Student: How can a nanobody grip a site that mixes greasy side chains with lysines and arginines?

Tutor: It has to cover the nonpolar surface without stranding those charges away from water or a partner. Here the site belongs to a PepSY domain-containing protein from Ignavibacteria. The structures and the shifts in binding are all predictions, not measurements.

Student: The target sequence is: MTALKTLLLLTFVCCININAQFDIDKIMTIEFSSSSQEIKNLYQNITWEEKSSERGSSLSYYDWLEPNSLRISFSFNTKNEMTIKSITNGKRNETDAKKVFEQIKALAQNKLGKKFEEKSFFGVDLKIWKSDPRFDVLLTTKDDRASLVIAKKGSLPMI

The starting nanobody is: QVQLVESGGGLVQAGGSLRLSCGASGTFLILLSMGWYRQASGKQRELVASIGFDGSTKYADSVKGRFTISRDNAKNTVYLQMNSLKPEDTAVYYCKADALTEFGVNDYWGQGTQVTVSS

Backbone model:
């Protein structure tokens, strides 16, 4: 009982203190040529969530941007090529989505500047940064989800 | 991940009208485009109309002026208003969507709805 409580506390503290120091620069610098194993090798003490389907695969973990939980994901196509890196609210509810949206908006504008397009589609407002030849960045929120999406150039054909 | 459900197909006489609907549901981050393709018996599937992220539309030449694609942003739904129908419009009509999910950008297809135009 004491050891389990200590383990749960250490796991929580590790997520906040060791693995919860979210670093947008680390995410941005992970190359799209990276394999899932190479990404895992960049981290220690991460509980990875891995999913597969006929559409591709994803590699995800939870992080913190104090006081909010984040979900970080790397998406791979059916040829195992990374096409998407994403940062979303870790808790799926509208209150957390709004709080996380403001935090990731501030980070994106600080990192990428104010030269972005604004568009709306199916009730979703987007900010879009397209100037970097390596990727496009989308910032969006709707309902219970806020998302910052870093897409390999050309992988979002409508943009 | 993403499911598309078409409705509104059926039998109609030449010169008549039909309205197709396609609703998108499932787990996606962004719905990037929706559109309609059709496949007549023994032919390849062809684009009929699409509506993109920016609201831009595309139409096959054979349907321009007769068909109108539109969307309902609140319902993740696209419509195809088909007027002045001709026997050569007879086909299975498929809804297609491009969506960003946790697996990246992929296209998704509905089951299809039959449209039959009698002379």
């Amino acid at each position: 009982m004491t050891a389990l409580k200590t383990l749960l506390l250490l796991t929580f503290v590790c997520c906040i203190n060791i693995n919860a120091q979210f670093d947008i620069d680390k995410i941005m610098t992970i190359e799209f040529s990276s394999s899932s194993q190479e990404i895992k090798n960049l981290y220690q003490n991460i509980t990875w969530e891995e999913k597969s389907s006929e559409r591709g695969s994803s590699l995800s973990y939870y992080d913190w941007l104090e006081p909010n939980s984040l979900r970080i994901s790397f998406s791979f196509n059916t040829k195992n090529e990374m096409t998407i890196k994403s940062i979303t609210n870790g808790k799926r509810n509208e209150t957390d989505a709004k709080k996380v949206f403001e935090q990731i908006k501030a980070l994106a504008q600080n990192k990428l500047g104010k030269k972005f397009e604004e568009k709306s589609f199916f009730g979703v407002d987007l900010k879009i940064w397209k100037s970097d030849p390596r990727f496009d960045v989308l910032l969006t929120t709707k309902d219970d989800r806020a998302s910052l999406v870093i897409a390999k150039k050309g992988s979002l054909p409508m943009i | 991940q993403v499911q598309l459900v078409e409705s509104g197909g059926g039998l109609v006489q030449a010169g008549g009208s039909l309205r197709l609907s396609c609703g998108a549901s499932g787990t996606f981050l962004i719905l990037l485009s929706m559109g309609w393709y059709r496949q007549a018996s023994g032919k390849q599937r062809e684009l009929v109309a699409s509506i993109g992220f920016d609201g831009s539309t595309k139409y096959a030449d054979s349907v321009k002026g007769r068909f109108t694609i539109s969307r309902d942003n609140a319902k993740n739904t696209v419509y195809l208003q088909m007027n002045s129908l001709k026997p050569e419009d007879t086909a299975v009509y498929y809804c297609k969507a491009d969506a960003l999910t946790e697996f990246g950008v992929n296209d998704y297809w509905g089951q299809g709805t039959q449209v039959t135009v009698s002379s």

Numbering is sequential along each chain, not an antibody scheme. Changed residues are the nanobody's, and their partners are the target's. What does Ser33→Asn + Asp54→Glu + Tyr108→Asn do? Ser33 grazes Phe121 and Met158, Asp54 grazes Lys119, and Tyr108 rests on Arg55.

Tutor: Predicted affinity is much lower. In a different pose, Asn33 meets Arg55 and Glu54 forms a salt bridge with it, while Asn108 has no steady partner. The new bridge apparently cannot compensate for the rearrangement.

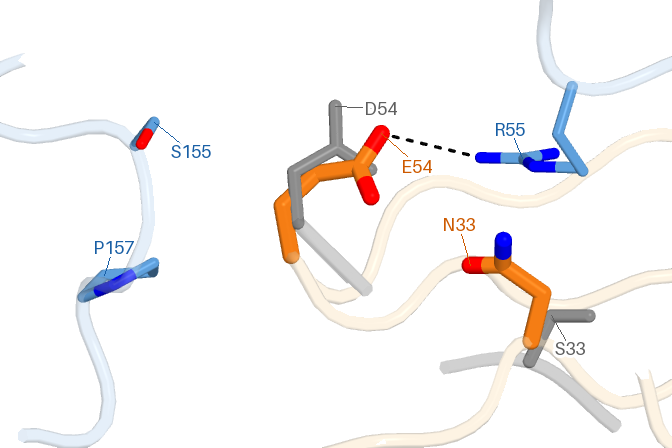
Asp54→Glu + Ser33→Asn near Arg55 and Pro157, with the old binder laid onto the new pose; old side chains are gray, new ones orange and target residues blue. These views use one predicted model apiece and draw its polar contacts as dashes; the discussion ignores those that don't recur across predictions.

Student: And Leu29→Phe + Val105→Asn? Leu29 in CDR1 lies against Arg145, and Val105 in CDR3 against Leu156.

Tutor: The pair is predicted to be beneficial and becomes the baseline. Phe29 covers Ser86, Ser147 and Val149, and Asn105 touches Pro157. Those small strand residues plausibly leave room for a flat ring, though either change could be responsible.

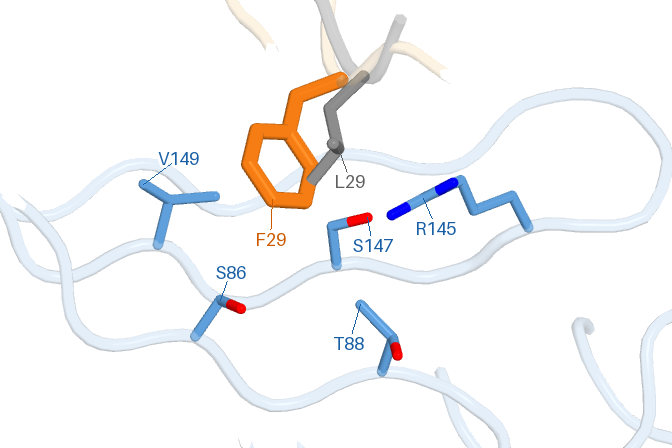
Leu29→Phe with Ser86, Arg145, Ser147 and Val149.

Student: What about Thr27→Arg + Phe29→Tyr + Tyr108→Ala? Thr27 skims Arg145, Phe29 covers that strand patch, and Tyr108 leans on Arg55.

Tutor: This is computed to be unfavorable. Tyr29 adds a hydrogen bond to Ser86, but Ala108 leaves Arg55, and Arg27 approaches the target's Lys51, Arg71, Arg92 and Arg145. Repulsion and lost packing may both contribute.

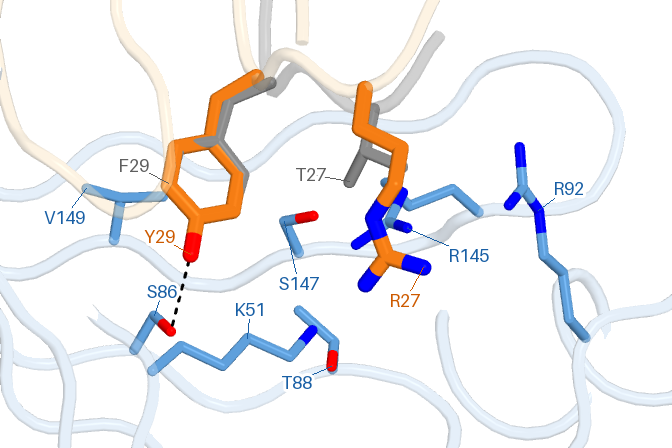
Phe29→Tyr + Thr27→Arg with Lys51, Ser86, Arg92 and Arg145.

Student: Phe53 in CDR2 contacts Lys119, Phe121, Leu126 and Ile159. How does Phe53→Ile fare?

Tutor: It is predicted to boost binding, so it joins the baseline. Ile53 keeps the three nonpolar partners and trades Lys119 for Met158, which the nanobody's Ser33 now also contacts. A compact, branched chain seems to fit this hydrophobic cluster better than a ring.

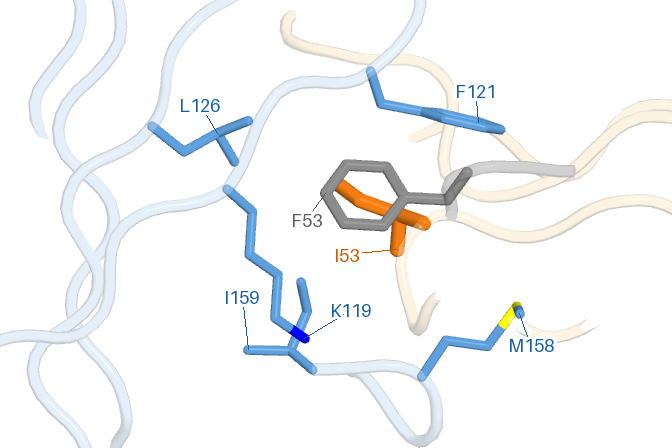
Phe53→Ile among Lys119, Phe121, Leu126, Met158 and Ile159.

Student: Next door, Gly52 only brushes Phe121 and Met158. What does Gly52→Ala do?

Tutor: It is predicted to be neutral, and the baseline keeps glycine. The methyl group hardly reaches either residue, so it probably buries little.

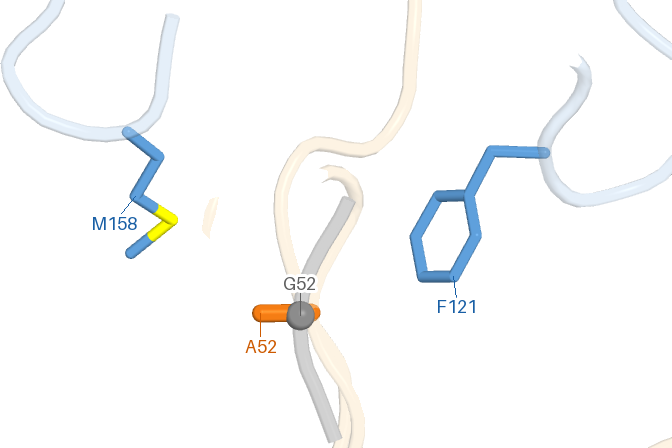
Gly52→Ala beside Phe121 and Met158.

Student: How about Ile30→Tyr + Ile51→Trp + Asn106→Gln? Ile30 sits on Val124 and Leu126, Ile51 on Phe121, and Asn106 on Arg55.

Tutor: Predicted affinity is lower. Tyr30 additionally reaches Leu138 and Ile159, Trp51 stays on Phe121, and Gln106 hydrogen-bonds to Arg55. These gains don't explain the result, though a bulky tryptophan or a buried hydroxyl might carry a cost.

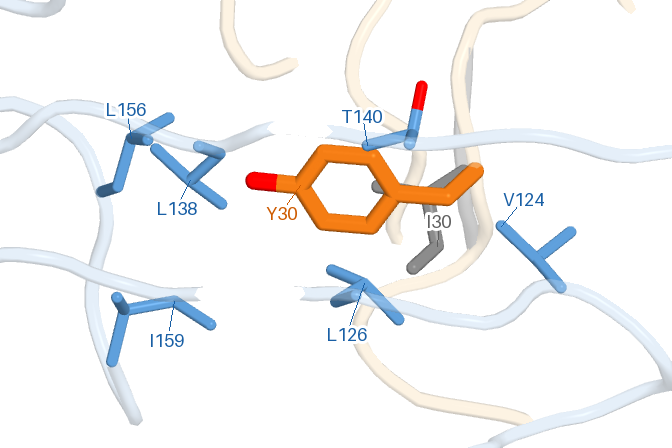
Ile30→Tyr with Val124, Leu126, Leu138 and Ile159.

Student: And Ile51→Val + Tyr108→Lys, where the old residues touch Phe121 and Arg55 respectively?

Tutor: That is predicted to be strongly deleterious. Val51 still meets Phe121, but Lys108 scarcely contacts Arg55. Replacing a ring with a positive charge near arginine is a likely culprit, although the two changes aren't separated.

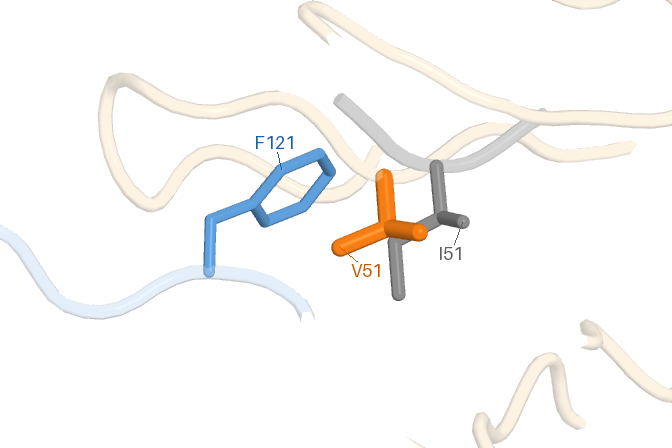
Ile51→Val beside Phe121.

Student: What happens with Ile53→Ala? Ile53 nestles among Phe121, Leu126, Met158 and Ile159.

Tutor: Predicted binding diminishes sharply. Ala53 retains only Phe121, and the nanobody's framework Asn73 loses its hydrogen bond to the Phe122 backbone. Alanine is presumably too short to fill the cluster.

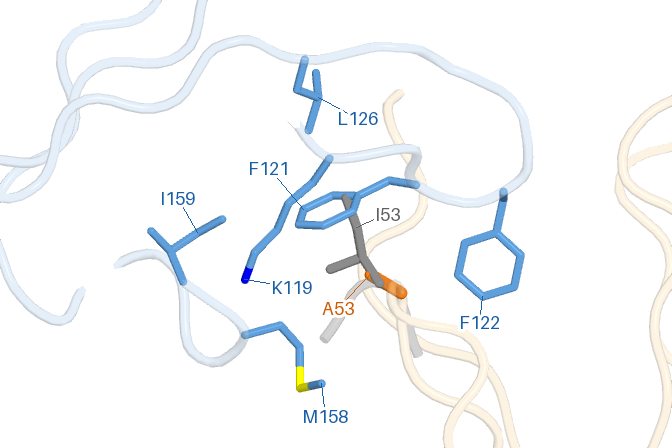
Ile53→Ala with Phe121, Leu126, Met158 and Ile159.

Student: Leu32 in CDR1 rests against Ile159. What about Leu32→Met?

Tutor: It is computed to be highly unfavorable. No reliable pose emerges, so contacts cannot explain it. Both residues are hydrophobic, which suggests that leucine's branched shape matters.

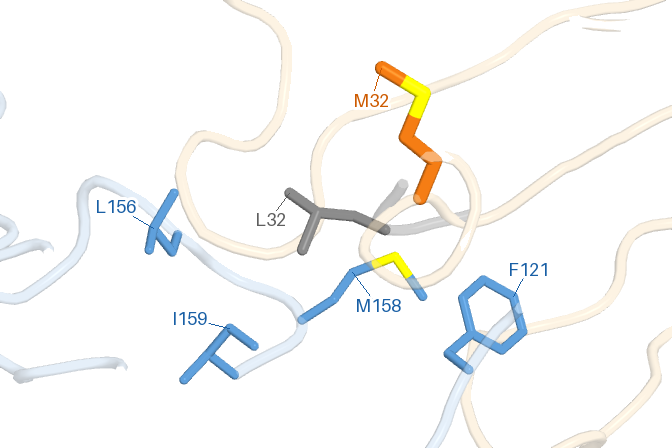
Leu32→Met near Leu156, Met158 and Ile159, with the variant laid onto the earlier pose.

Student: And Gly104→Lys? This CDR3 glycine just grazes Ser75, Thr83 and Ile84.

Tutor: Predicted affinity is far lower. Lys104 presses against Arg55, and the nanobody's Glu102 loses its salt bridge to Lys51. Like charges probably repel, and the loop may also need glycine's flexibility.

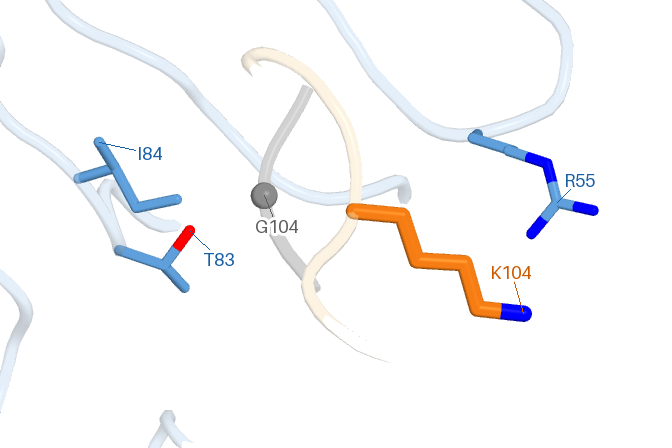
Gly104→Lys with Arg55, Thr83 and Ile84.

Student: What of Gly52→Val + Phe103→Tyr? Gly52 is at the edge of Phe121 and Met158, while Phe103 spans Lys51, Ser52, Ser53 and Arg55 through Ser57.

Tutor: The step is computed to be neutral and isn't kept. Val52 reaches Met158, while Tyr103 gives up Lys51 and Ser52 but holds the rest. Both may be tolerated, or a gain may cancel a loss.

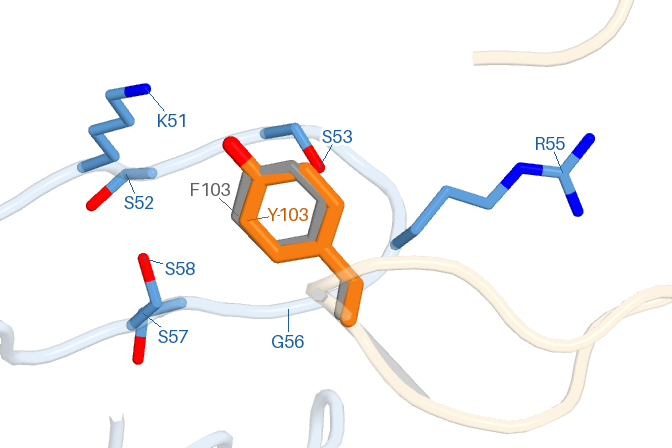
Phe103→Tyr along Lys51, Ser52, Ser53, Arg55, Gly56 and Ser57.

Student: Phe28 has only a glancing contact with Arg145, and Ser33 touches Met158. How does Phe28→Arg + Ser33→Tyr do?

Tutor: It is predicted to diminish binding greatly. Arg28 skims Asp144 and Arg145, and Tyr33 stays on Met158. In the nanobody's CDR3, Leu100 loses Ile84, and Phe103 loses Arg55 and Gly56, so the harm may be indirect.

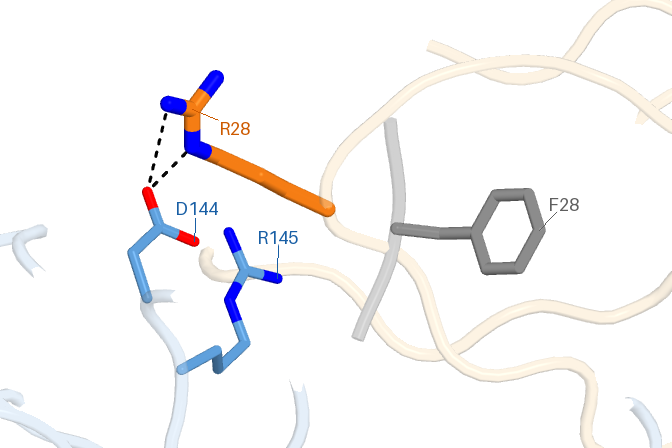
Phe28→Arg near Asp144 and Arg145, with the old binder laid onto the new pose.

Student: And Leu32→Pro + Asn105→Val? In the baseline, these contact Ile159 and Leu156 respectively.

Tutor: The combination is predicted to be deleterious. Both new residues touch Pro157, while the nanobody's Leu31 loses Phe121 and Phe122. Proline's constrained backbone may reshape CDR1.

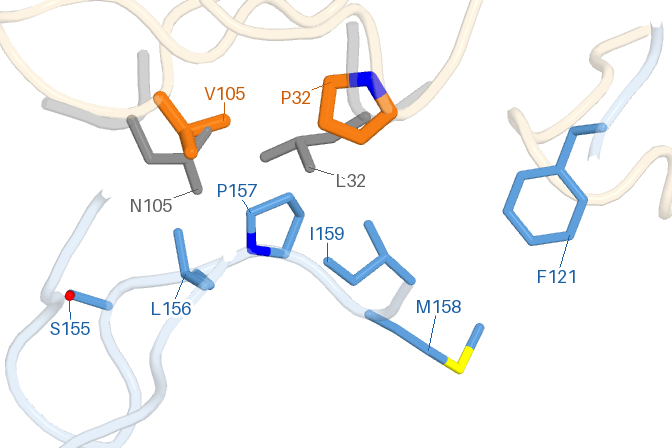
Asn105→Val + Leu32→Pro with Leu156, Pro157 and Ile159.

Student: What about Leu31→Trp + Gly52→Ser + Phe103→Pro? Leu31 lies on Phe121 and Phe122, Gly52 brushes Phe121 and Met158, and Phe103 covers the stretch around Arg55.

Tutor: Predicted affinity is lower. The pose shifts, leaving Trp31 and Ser52 without stable partners. Pro103 keeps Arg55 through Ser57 and makes a backbone hydrogen bond to Ser58, but loses Lys51 through Ser53. Tryptophan may be too large for leucine's place.

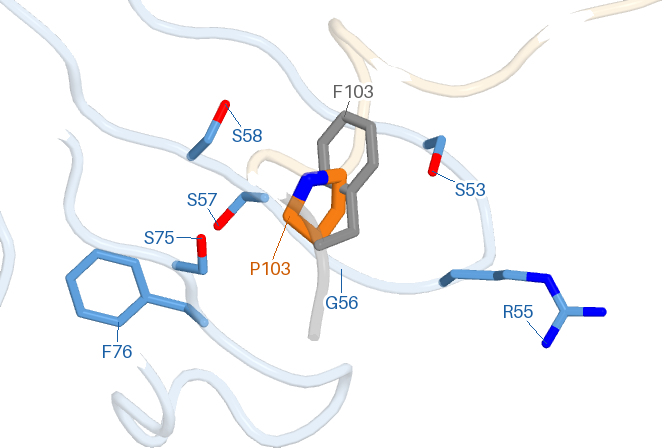
Phe103→Pro with Arg55, Gly56, Ser57, Ser58 and Ser75.

Student: And Leu32→Ala + Gly52→Phe + Tyr108→Ser? Leu32 meets Ile159, Gly52 borders Phe121 and Met158, and Tyr108 meets Arg55.

Tutor: This is computed to be very unfavorable. The nanobody shifts, and none of the new residues holds a lasting contact. Two packing side chains are cut short, and a ring may crowd position 52.

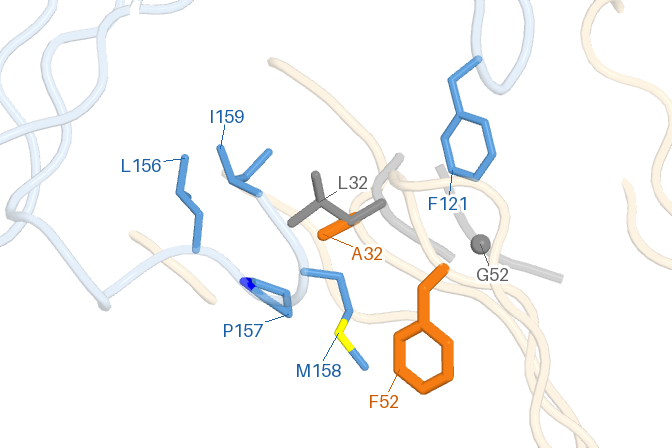
Gly52→Phe + Leu32→Ala near Phe121, Met158 and Ile159.

Student: How does Gly52→Ser + Ile53→Phe + Asn105→Val compare? Gly52 barely reaches the hydrophobic cluster, Ile53 fills it, and Asn105 touches Leu156.

Tutor: It is predicted to diminish binding. Ser52 has no steady contact, Phe53 touches only Phe121, and Val105 hardly reaches Leu156. That fits the earlier preference for isoleucine at 53.

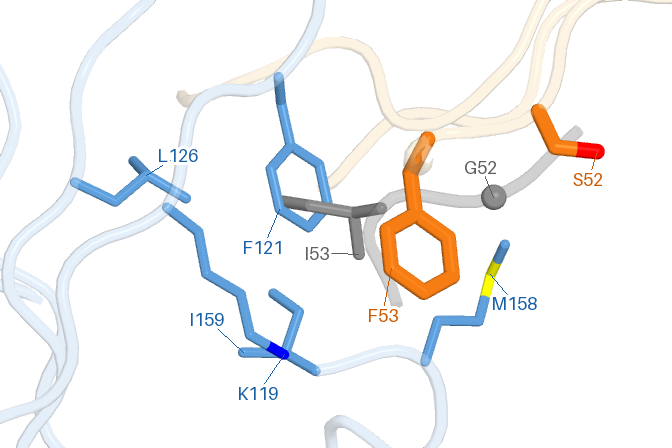
Ile53→Phe + Gly52→Ser with Phe121, Leu126, Met158 and Ile159.

Student: What about Leu31→Phe + Glu102→Arg + Asn105→Arg? Leu31 contacts Phe121 and Phe122, and Asn105 contacts Leu156. Glu102 forms salt bridges with the target's Lys51 and Arg71, plus a backbone hydrogen bond to Ser75.

Tutor: The step is predicted to be deleterious. Phe31 keeps both partners, and Arg105 only skims Ser155 through Met158. Arg102 retains the backbone bond but faces two positive charges, likely turning attraction into repulsion.

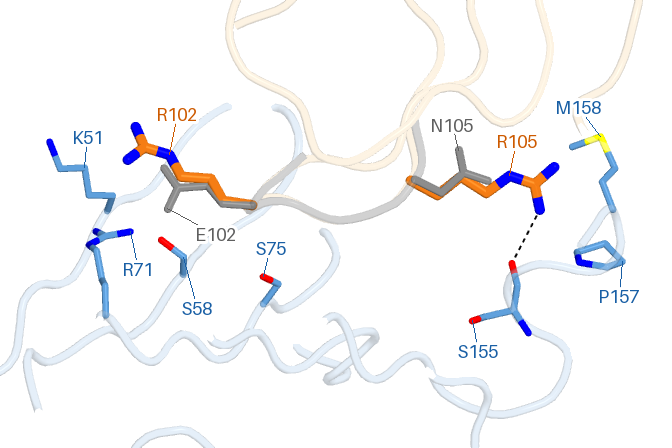
Glu102→Arg + Asn105→Arg with the target's Lys51, Arg71, Ser75 and Pro157.

Student: And Ile30→Phe + Gly52→Ala + Asp107→Ser? Ile30 rests on Val124 and Leu126, Gly52 grazes Phe121 and Met158, and Asp107 has a backbone hydrogen bond to Arg55.

Tutor: Predicted affinity is higher, and all three changes are kept. Phe30 extends to Leu138 and Thr140, Ala52 remains marginal, and Ser107 only brushes Arg55. Since Gly52→Ala alone is computed to be neutral, the ring's wider coverage is a plausible cause, though it isn't isolated.

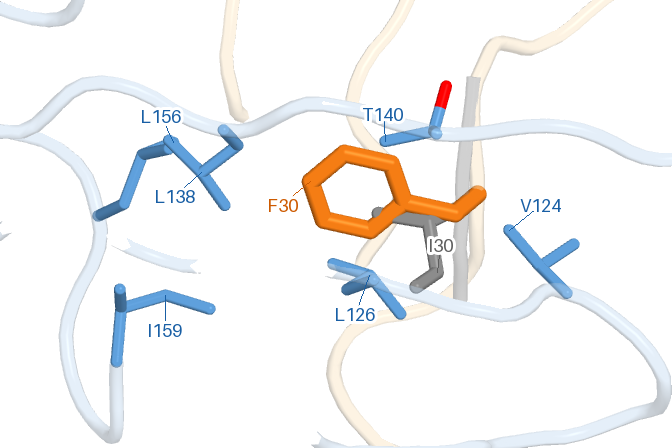
Ile30→Phe with Val124, Leu126, Leu138 and Thr140.

Student: Which design is best overall?

Tutor: That one, with a confidently modelled interface and predicted affinity far above the start. It carries Leu29→Phe + Ile30→Phe + Gly52→Ala + Phe53→Ile + Val105→Asn + Asp107→Ser.

Its sequence is: QVQLVESGGGLVQAGGSLRLSCGASGTFFFLLSMGWYRQASGKQRELVASIAIDGSTKYADSVKGRFTISRDNAKNTVYLQMNSLKPEDTAVYYCKADALTEFGNNSYWGQGTQVTVSS

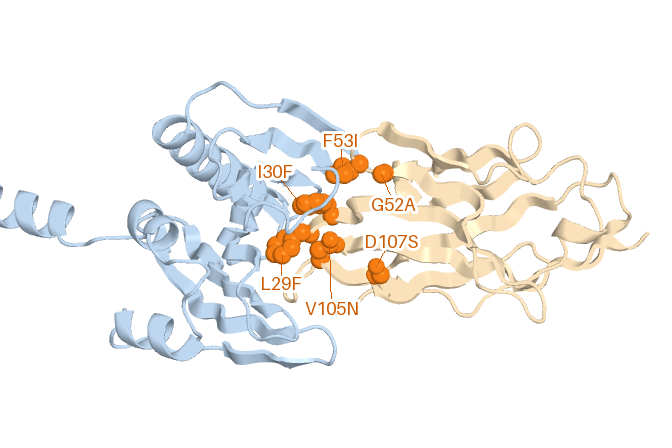
The whole final complex, with the target pale blue, the nanobody pale orange and side chains that differ from the start as orange spheres.

Student: So what does this target want from a binder?

Tutor: The predictions favor close-fitting hydrophobic side chains in the nanobody's CDR1 and CDR2: phenylalanines at 29 and 30 over the target's strands, leucines at 31 and 32, and above all isoleucine at 53, against Phe121, Leu126, Met158 and Ile159. In CDR3 they favor Glu102 facing the target's Lys51 and Arg71, glycine at 104, and aromatic rings at 103 and 108 against Arg55, though the evidence for those rings and for Glu102 comes from combined changes.

They disfavor positive charges near that basic patch, alanine or phenylalanine at 53, and replacing Leu32. Extra hydrogen bonds or salt bridges don't guarantee a predicted gain, especially when the pose or the surrounding packing is disturbed.